The binder covers a largely hydrophobic surface of a YqcC-like domain-containing protein from Catenovulum, where helices and neighbouring loops present aromatic and aliphatic side chains among a few charges. Nothing here is measured in the lab: structures and binding outcomes alike are computed.

Target: MERIALSKHQQIASLLTELAAALQAANLWQQHRPSAQALNSSQPFCIDTLDFHQWLQFIFIEKMQIIAEQQLTLPSQLCISPIAEDAFNEQTAPEGKILAVIKQIDALFA

Starting binder, a 90-residue minibinder: PSPAERERMRLEHQSAKSLAALQKFLKSNDFKLEEATRREVQRRGREAKEALRTGSAGAEELVREFRRFLMAQAMDLLTEKLEEMIRAAQ

Predicted structure:
């Protein structure tokens, strides 16, 4: 009994939806978009201008959703779990869920 | 070992795995890094390794700063990759 396997684009789209929901459940999904200066990648990294959950919402999720929707080339590799482990407490229910989804996303691209 | 010692050992193991994963990711994308960035990764890695080896008083801070540096480079690299992939399709 075989099912048609979901494409990687379909799998990431589903996980991104789960990640957005997990951020919302943790009260880490904000309505106000950061300034263009805070989102600008001209600095080595926006870590000094964005929190990690802001990077997830306004950079990672946003751009990956475009890639998934338009069937664009996916990145060959991700490595966001180590950063997420630094940012989120696995032992709290809402942040533990965020971390679990991020680990699934990384595993999809292993 | 005491419960506190077991927890410390677990956290040390997890931290080492995290650092190794970041280093592997950056090594796999080495060709996209500026030469100055590659040299800084090497320098900070040597500094942290030496501090741990000698038991230097600042070793924990050096390791923490090294990991923070690697995390910043990894996030920047990923951001640029995603932007490039979207831009290439336009």
């Amino acid at each position: 009994m075989e099912r048609i396997a979901l494409s990687k684009h379909q799998q990431i789209a589903s996980l991104l939806t789960e990640l957005a929901a997990a951020l919302q459940a943790a009260n880490l999904w904000q309505q106000h978009r950061p300034s263009a200066q805070a989102l600008n990648s001209s600095q080595p990294f926006c870590i000094d201008t964005l929190d990690f959950h802001q990077w997830l919402q306004f950079i990672f999720i946003e751009k990956m959703q475009i890639i998934a929707e338009q069937q664009l080339t996916l990145p060959s590799q991700l490595c966001i779990s180590p950063i997420a482990e630094d940012a989120f407490n696995e032992q709290t229910a809402p942040e533990g869920k965020i971390l679990a989804v991020i680990k699934q996303i990384d595993a999809l691209f292993a | 070992p005491s419960p506190a010692e077991r927890e410390r050992m677990r956290l040390e193991h997890q931290s080492a795995k995290s650092l190794a994963a970041l280093q592997k990711f950056l090594k796999s994308n080495d060709f996209k890094l500026e030469e100055a960035t590659r040299r800084e990764v090497q320098r900070r890695g040597r500094e942290a390794k030496e501090a741990l080896r000698t038991g230097s008083a600042g070793a924990e801070e050096l390791v923490r700063e090294f990991r923070r540096f690697l995390m910043a480079q990894a996030m920047d690299l990923l951001t640029e990759k995603l932007e490039e992939m979207i831009r290439a399709a336009q």

The binder's third helix lies along target F45, W55, F60 and K63, while its first helix meets the stretch from Q77 to P82. Each mutant is built on the best design so far, the incumbent, and compared with it.

Is Q14M/E80A a predicted improvement or a regression?

Result: Neither; it performs on par. In the first helix, glutamine and methionine at 14 both just graze target E85. Position 80, in the third, makes no lasting contact either way.

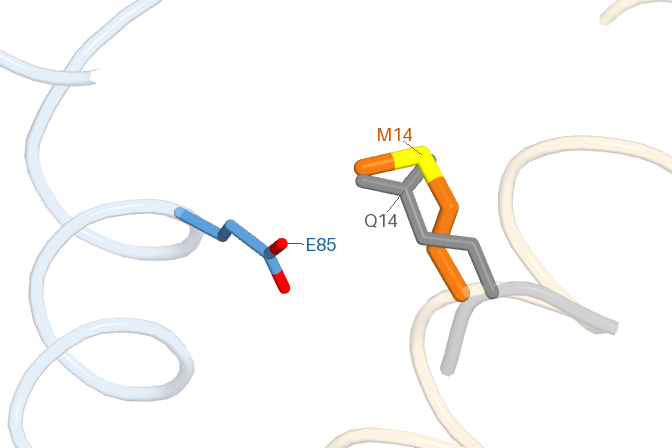
Q14M beside target E85, with the old side chain gray, the new one orange and target residues blue. Dashes in these pictures mark polar contacts in a single prediction; the text goes by what most predictions agree on, which may be fewer bonds.

If we introduce R68Y/D76Y, does predicted binding go down?

Result: No, it holds steady. Binder Y68 gains a contact with target D86, while Y76 gives up the aspartate's hold on target P44 and F45. These third-helix changes may cancel, or both may matter little.

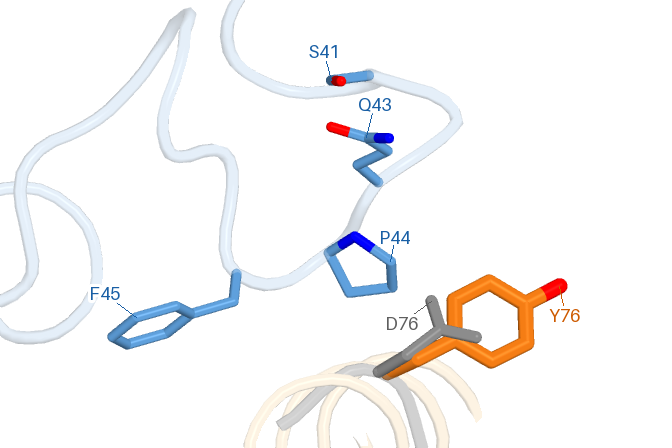
D76Y with target S41, Q43, P44 and F45.

Is the modelled effect of E60K on affinity positive, negative or null?

Result: Null. This third-helix replacement reverses a charge, but neither side chain settles against the target.

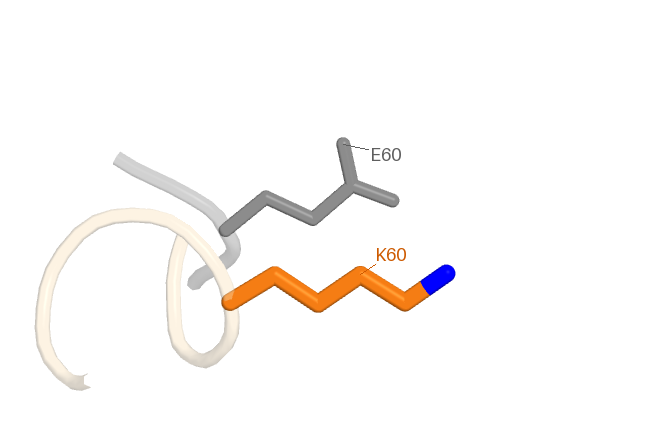
E60K, with no target residue close enough to draw.

How would you describe the predicted impact of L22M/K81R on binding?

Result: Negative, most likely. Methionine at 22 rests against target P82 as leucine does, and neither lysine nor arginine at 81 holds a contact. The contacts don't explain the loss, and neither replacement can be singled out.

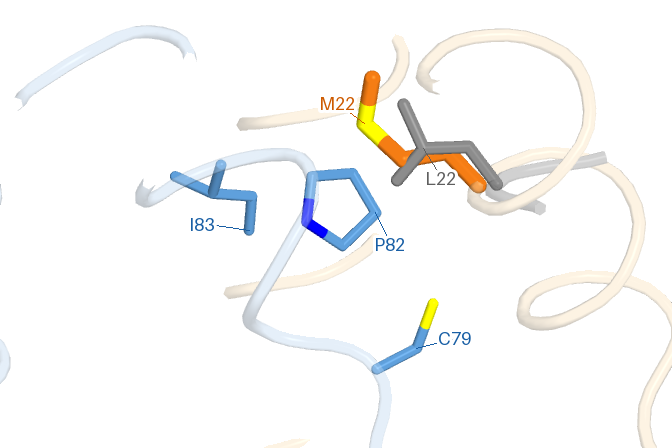
L22M with target C79, P82 and I83.

In computed binding, is E83R a step forward or back?

Result: Neither. The binder's glutamate forms a salt bridge with target K63. Arginine puts a like charge there instead, but still leans on that lysine and hydrogen bonds to the backbone of target L39, perhaps compensating. Binder L82 also loses target P75.

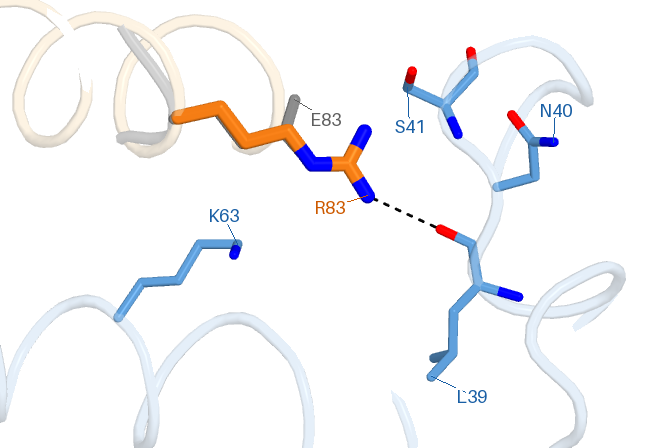
E83R with target L39, N40, S41 and K63.

Does D76N lower predicted binding?

Result: No, it stays level. Aspartate sits against target P44 and F45, whereas the neutral asparagine only brushes P44. That loop contact appears dispensable.

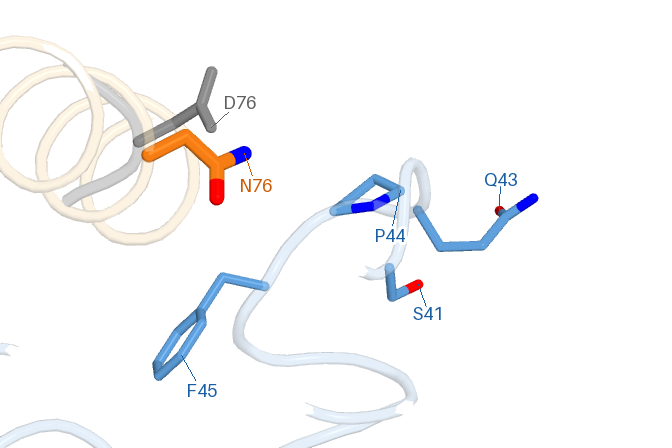
D76N with target S41, Q43, P44 and F45.

Is the expected effect of A89W on affinity positive, negative or null?

Result: Null. At the third helix's tip, tryptophan keeps alanine's contact with target L72 and adds Q70, while binder D76 loses target F45. There seems to be room for bulk here, but no reward.

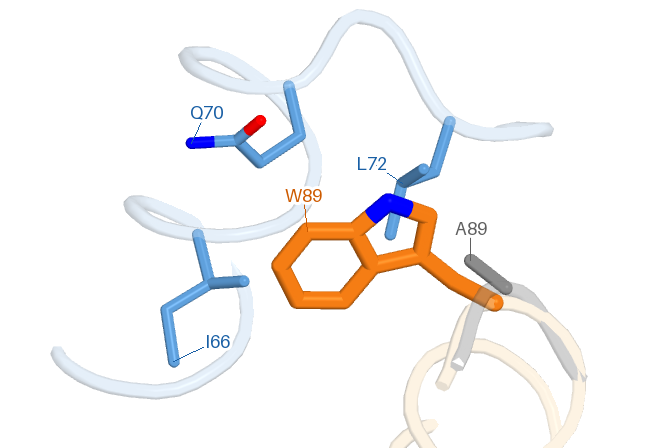
A89W with target I66, Q70 and L72.

What impact does R67I/M71I have on modelled binding?

Result: Negligible, most likely. Binder I67 forfeits arginine's salt bridge to target D86, while binder I71 takes over methionine's contacts with target I83 and D86. Binder D76 again slips off target F45.

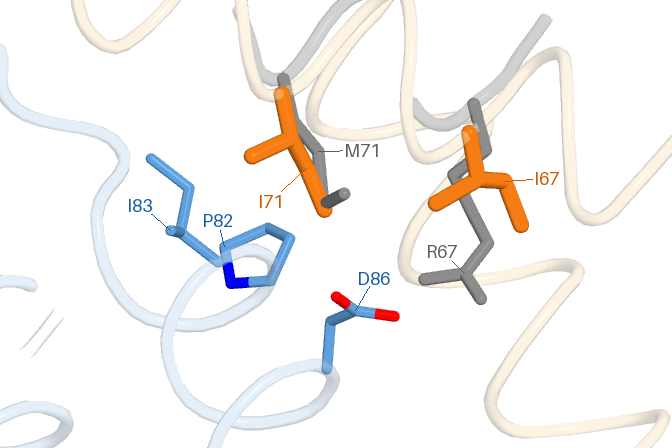
R67I/M71I with target P82, I83 and D86.

Is M75A/L78M a predicted improvement or a regression?

Result: An improvement, and the new incumbent. In the middle of the third helix, M75 reaches target F45, F52, W55 and I83; alanine retains only W55. At binder position 78, methionine keeps target W55, L78 and I80, trading F60 for C79. A flexible side chain next to a small one may fit this hydrophobic patch more comfortably, though this mutant cannot separate their contributions.

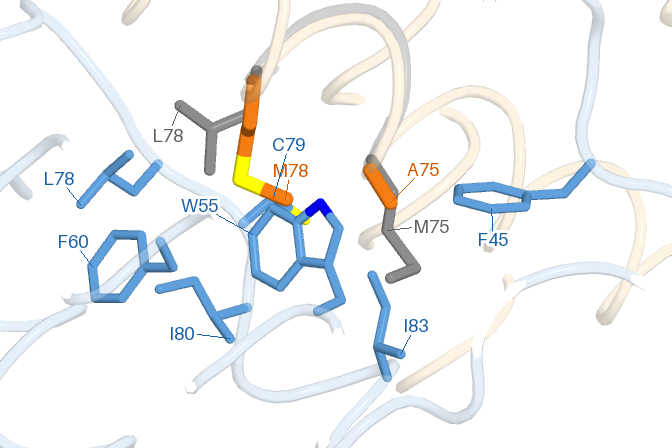
M75A/L78M with target F45, W55, F60, L78, C79, I80 and I83.

If we introduce R67Y/A75R, does predicted binding drop?

Result: No, it holds. Binder Y67 exchanges the salt bridge for packing against target D86 and a hydrogen bond to the backbone of P82. Binder R75 lies along target W55 and I83 and bonds to the backbone of L50, plausibly satisfying both its greasy stem and its polar tip. Binder L82 loses touch with target I67.

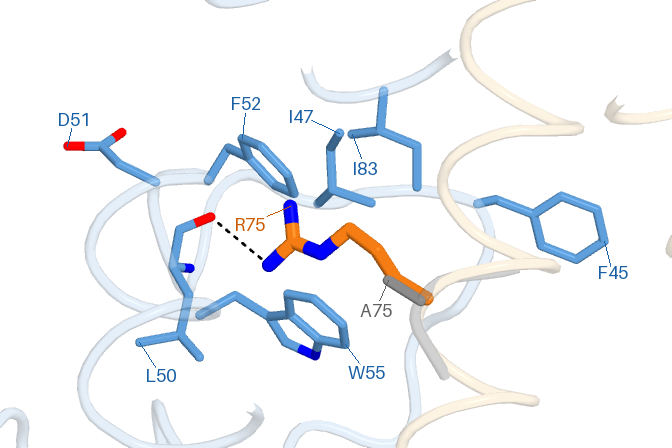
A75R with target F45, I47, L50, D51, F52, W55 and I83.

Is the computed effect of S18D/M78L on affinity positive, negative or null?

Result: Null. Leucine at 78 regains target F60 and drops C79. Binder D18 keeps serine's contact with target P82 but approaches the like-charged E85. Elsewhere, binder R10 forms a salt bridge with target E90, and binder R67 bonds to the backbone of target P82. Methionine at 78 looks inessential, although these other changes cloud the comparison.

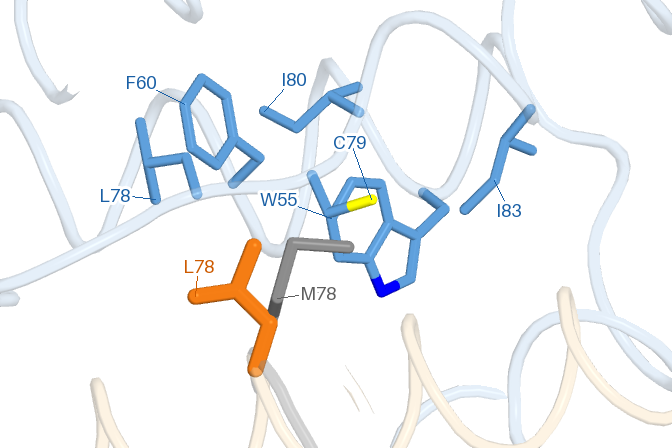
M78L with target W55, F60, L78, C79, I80 and I83.

How would you describe the predicted impact of A75M?

Result: Negligible, most likely. Restoring methionine recovers target F45, F52 and I83 alongside W55, to no clear benefit. Since neither reversal clearly hurts, the gain from M75A/L78M is hard to assign to either replacement.

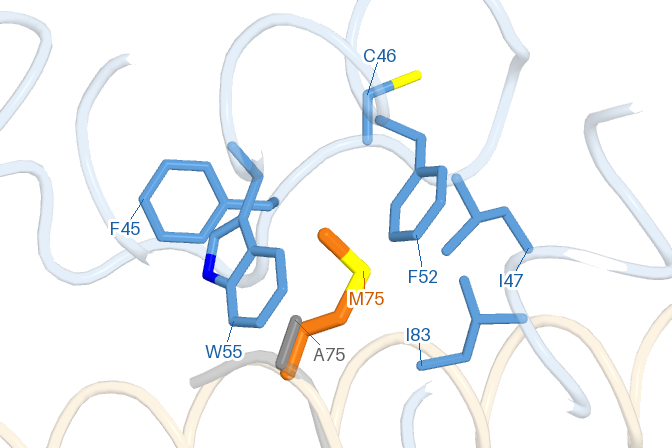
A75M with target F45, C46, I47, F52, W55 and I83.

For modelled binding, is R67L better or worse than the incumbent?

Result: Neither; the two are on par. Leucine loses the salt bridge to target D86 and makes no stable contact instead. With no accompanying replacement, this is the clearest sign that the bridge is optional.

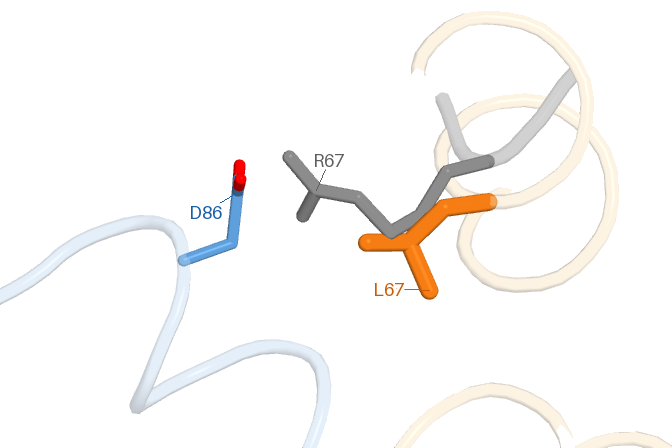
R67L with target D86.

Does predicted binding fall with Q73E?

Result: No, it holds steady. This third-helix glutamine only skims target P44 and F45, so little is at stake when glutamate lets go.

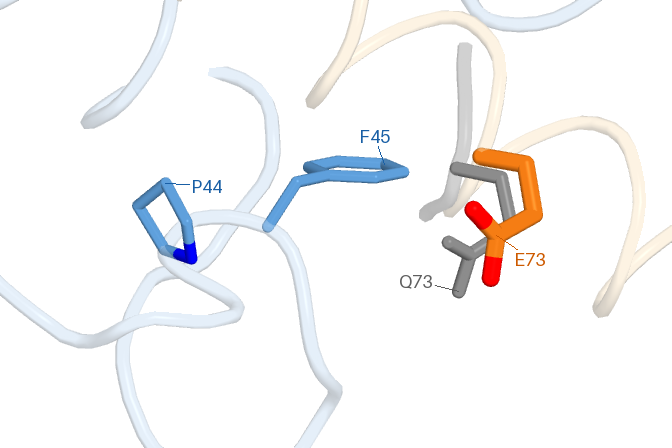
Q73E with target P44 and F45.

Is the expected effect of D76H on affinity positive, negative or null?

Result: Null. In the incumbent, aspartate touches target F45 and hydrogen bonds to its backbone. Histidine bonds instead to the backbone of target S41 and Q43 and rests on P44. This loop seems to accept varied partners.

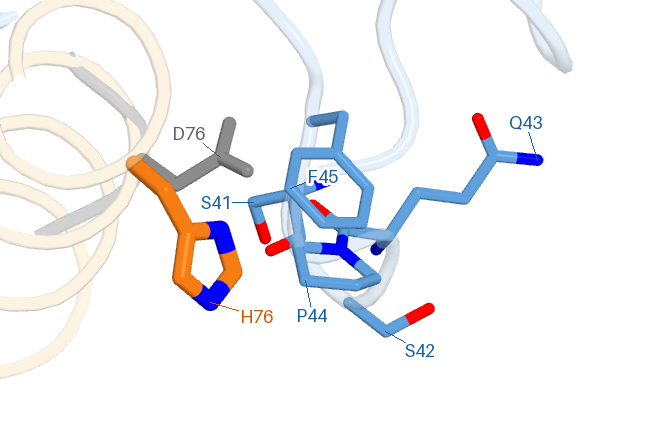
D76H with target S41, S42, Q43, P44 and F45.

What is the computed impact of R10T on binding?

Result: Negligible, most likely. Early in the first helix, arginine has only glancing contact with target E90 and Q91, which the shorter threonine loses.

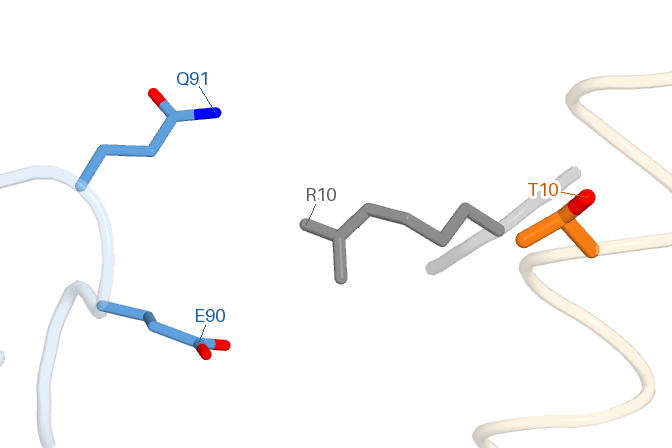
R10T with target E90 and Q91.

Is D30G a predicted improvement or a regression?

Result: An improvement, and it becomes the incumbent. In the loop after the first helix, aspartate has no lasting target contact, and glycine merely grazes target Q77. The larger change is along that helix: S18 gains a hydrogen bond to target D86, A21 meets the same residue, and K24 settles against target P82. Meanwhile binder L22 leaves P82, and binder F25 leaves target Q77 and L78. Glycine allows backbone angles that other residues disfavor, which may let the helix reseat.

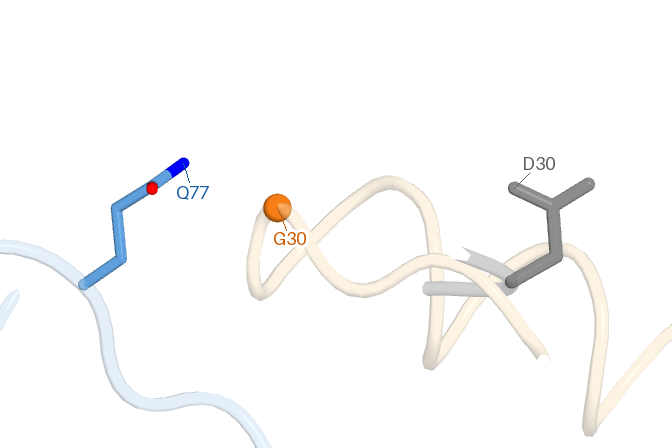
D30G with target Q77, the old binder laid onto the new pose.

If we introduce L82Y, does predicted binding go down?

Result: Yes, it drops sharply. This third-helix leucine nestles against target F60, K63 and M64. Tyrosine keeps those contacts and adds target L78, while the backbone of binder A75 gains a hydrogen bond to target W55. The contacts alone don't explain the fall; perhaps the rigid ring crowds the site or buries its hydroxyl without a partner.

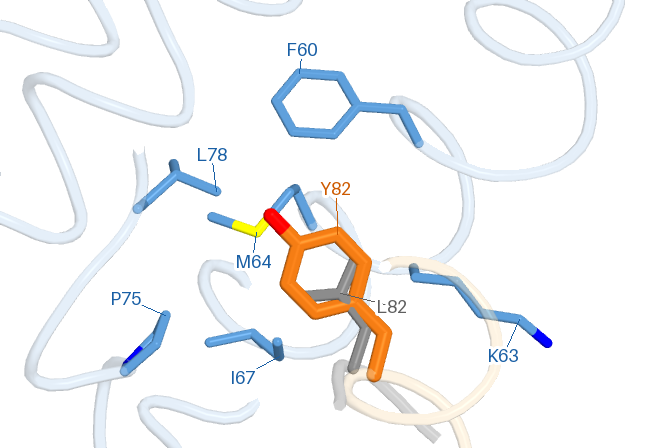
L82Y with target F60, K63, M64, I67, P75 and L78.

The best design overall carries D30G/M75A/L78M. It is predicted to bind better than the start, with a confidently modelled interface.

Final binder: PSPAERERMRLEHQSAKSLAALQKFLKSNGFKLEEATRREVQRRGREAKEALRTGSAGAEELVREFRRFLMAQAADLMTEKLEEMIRAAQ

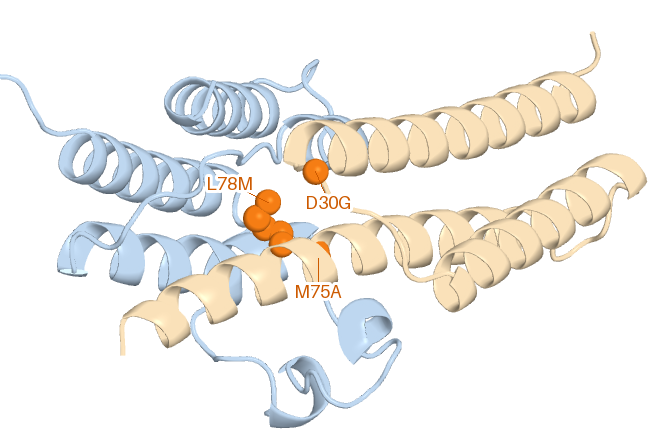
The final complex, with the target pale blue, the binder pale orange and side chains that differ from the start as orange spheres.

For this target, the predictions favor a helix with a hydrophobic face. Binder M71, A75 and M78 cover the patch around target F52, W55, I80 and I83, while L82, M85 and I86 continue over target F60, M64, I67 and P75. Keep leucine at 82 and avoid tyrosine there. Position 78 suits methionine or leucine, and 75 tolerates small or long side chains. Binder T79 hydrogen bonds to target W55 in both the starting and final models, though it is never varied.

The predictions also favor glycine at binder position 30, with the first helix seated so that F25 meets target I80 and I83 and S18 bonds to target D86. Avoid the L22M/K81R pair, which is unfavorable in the starting design. The salt bridges from binder positions 67 and 83 appear negotiable, and the replacements tried at 10, 73, 76 and 89 make little difference. Here, predicted binding seems to depend more on how side chains fit than on how much of the target they touch.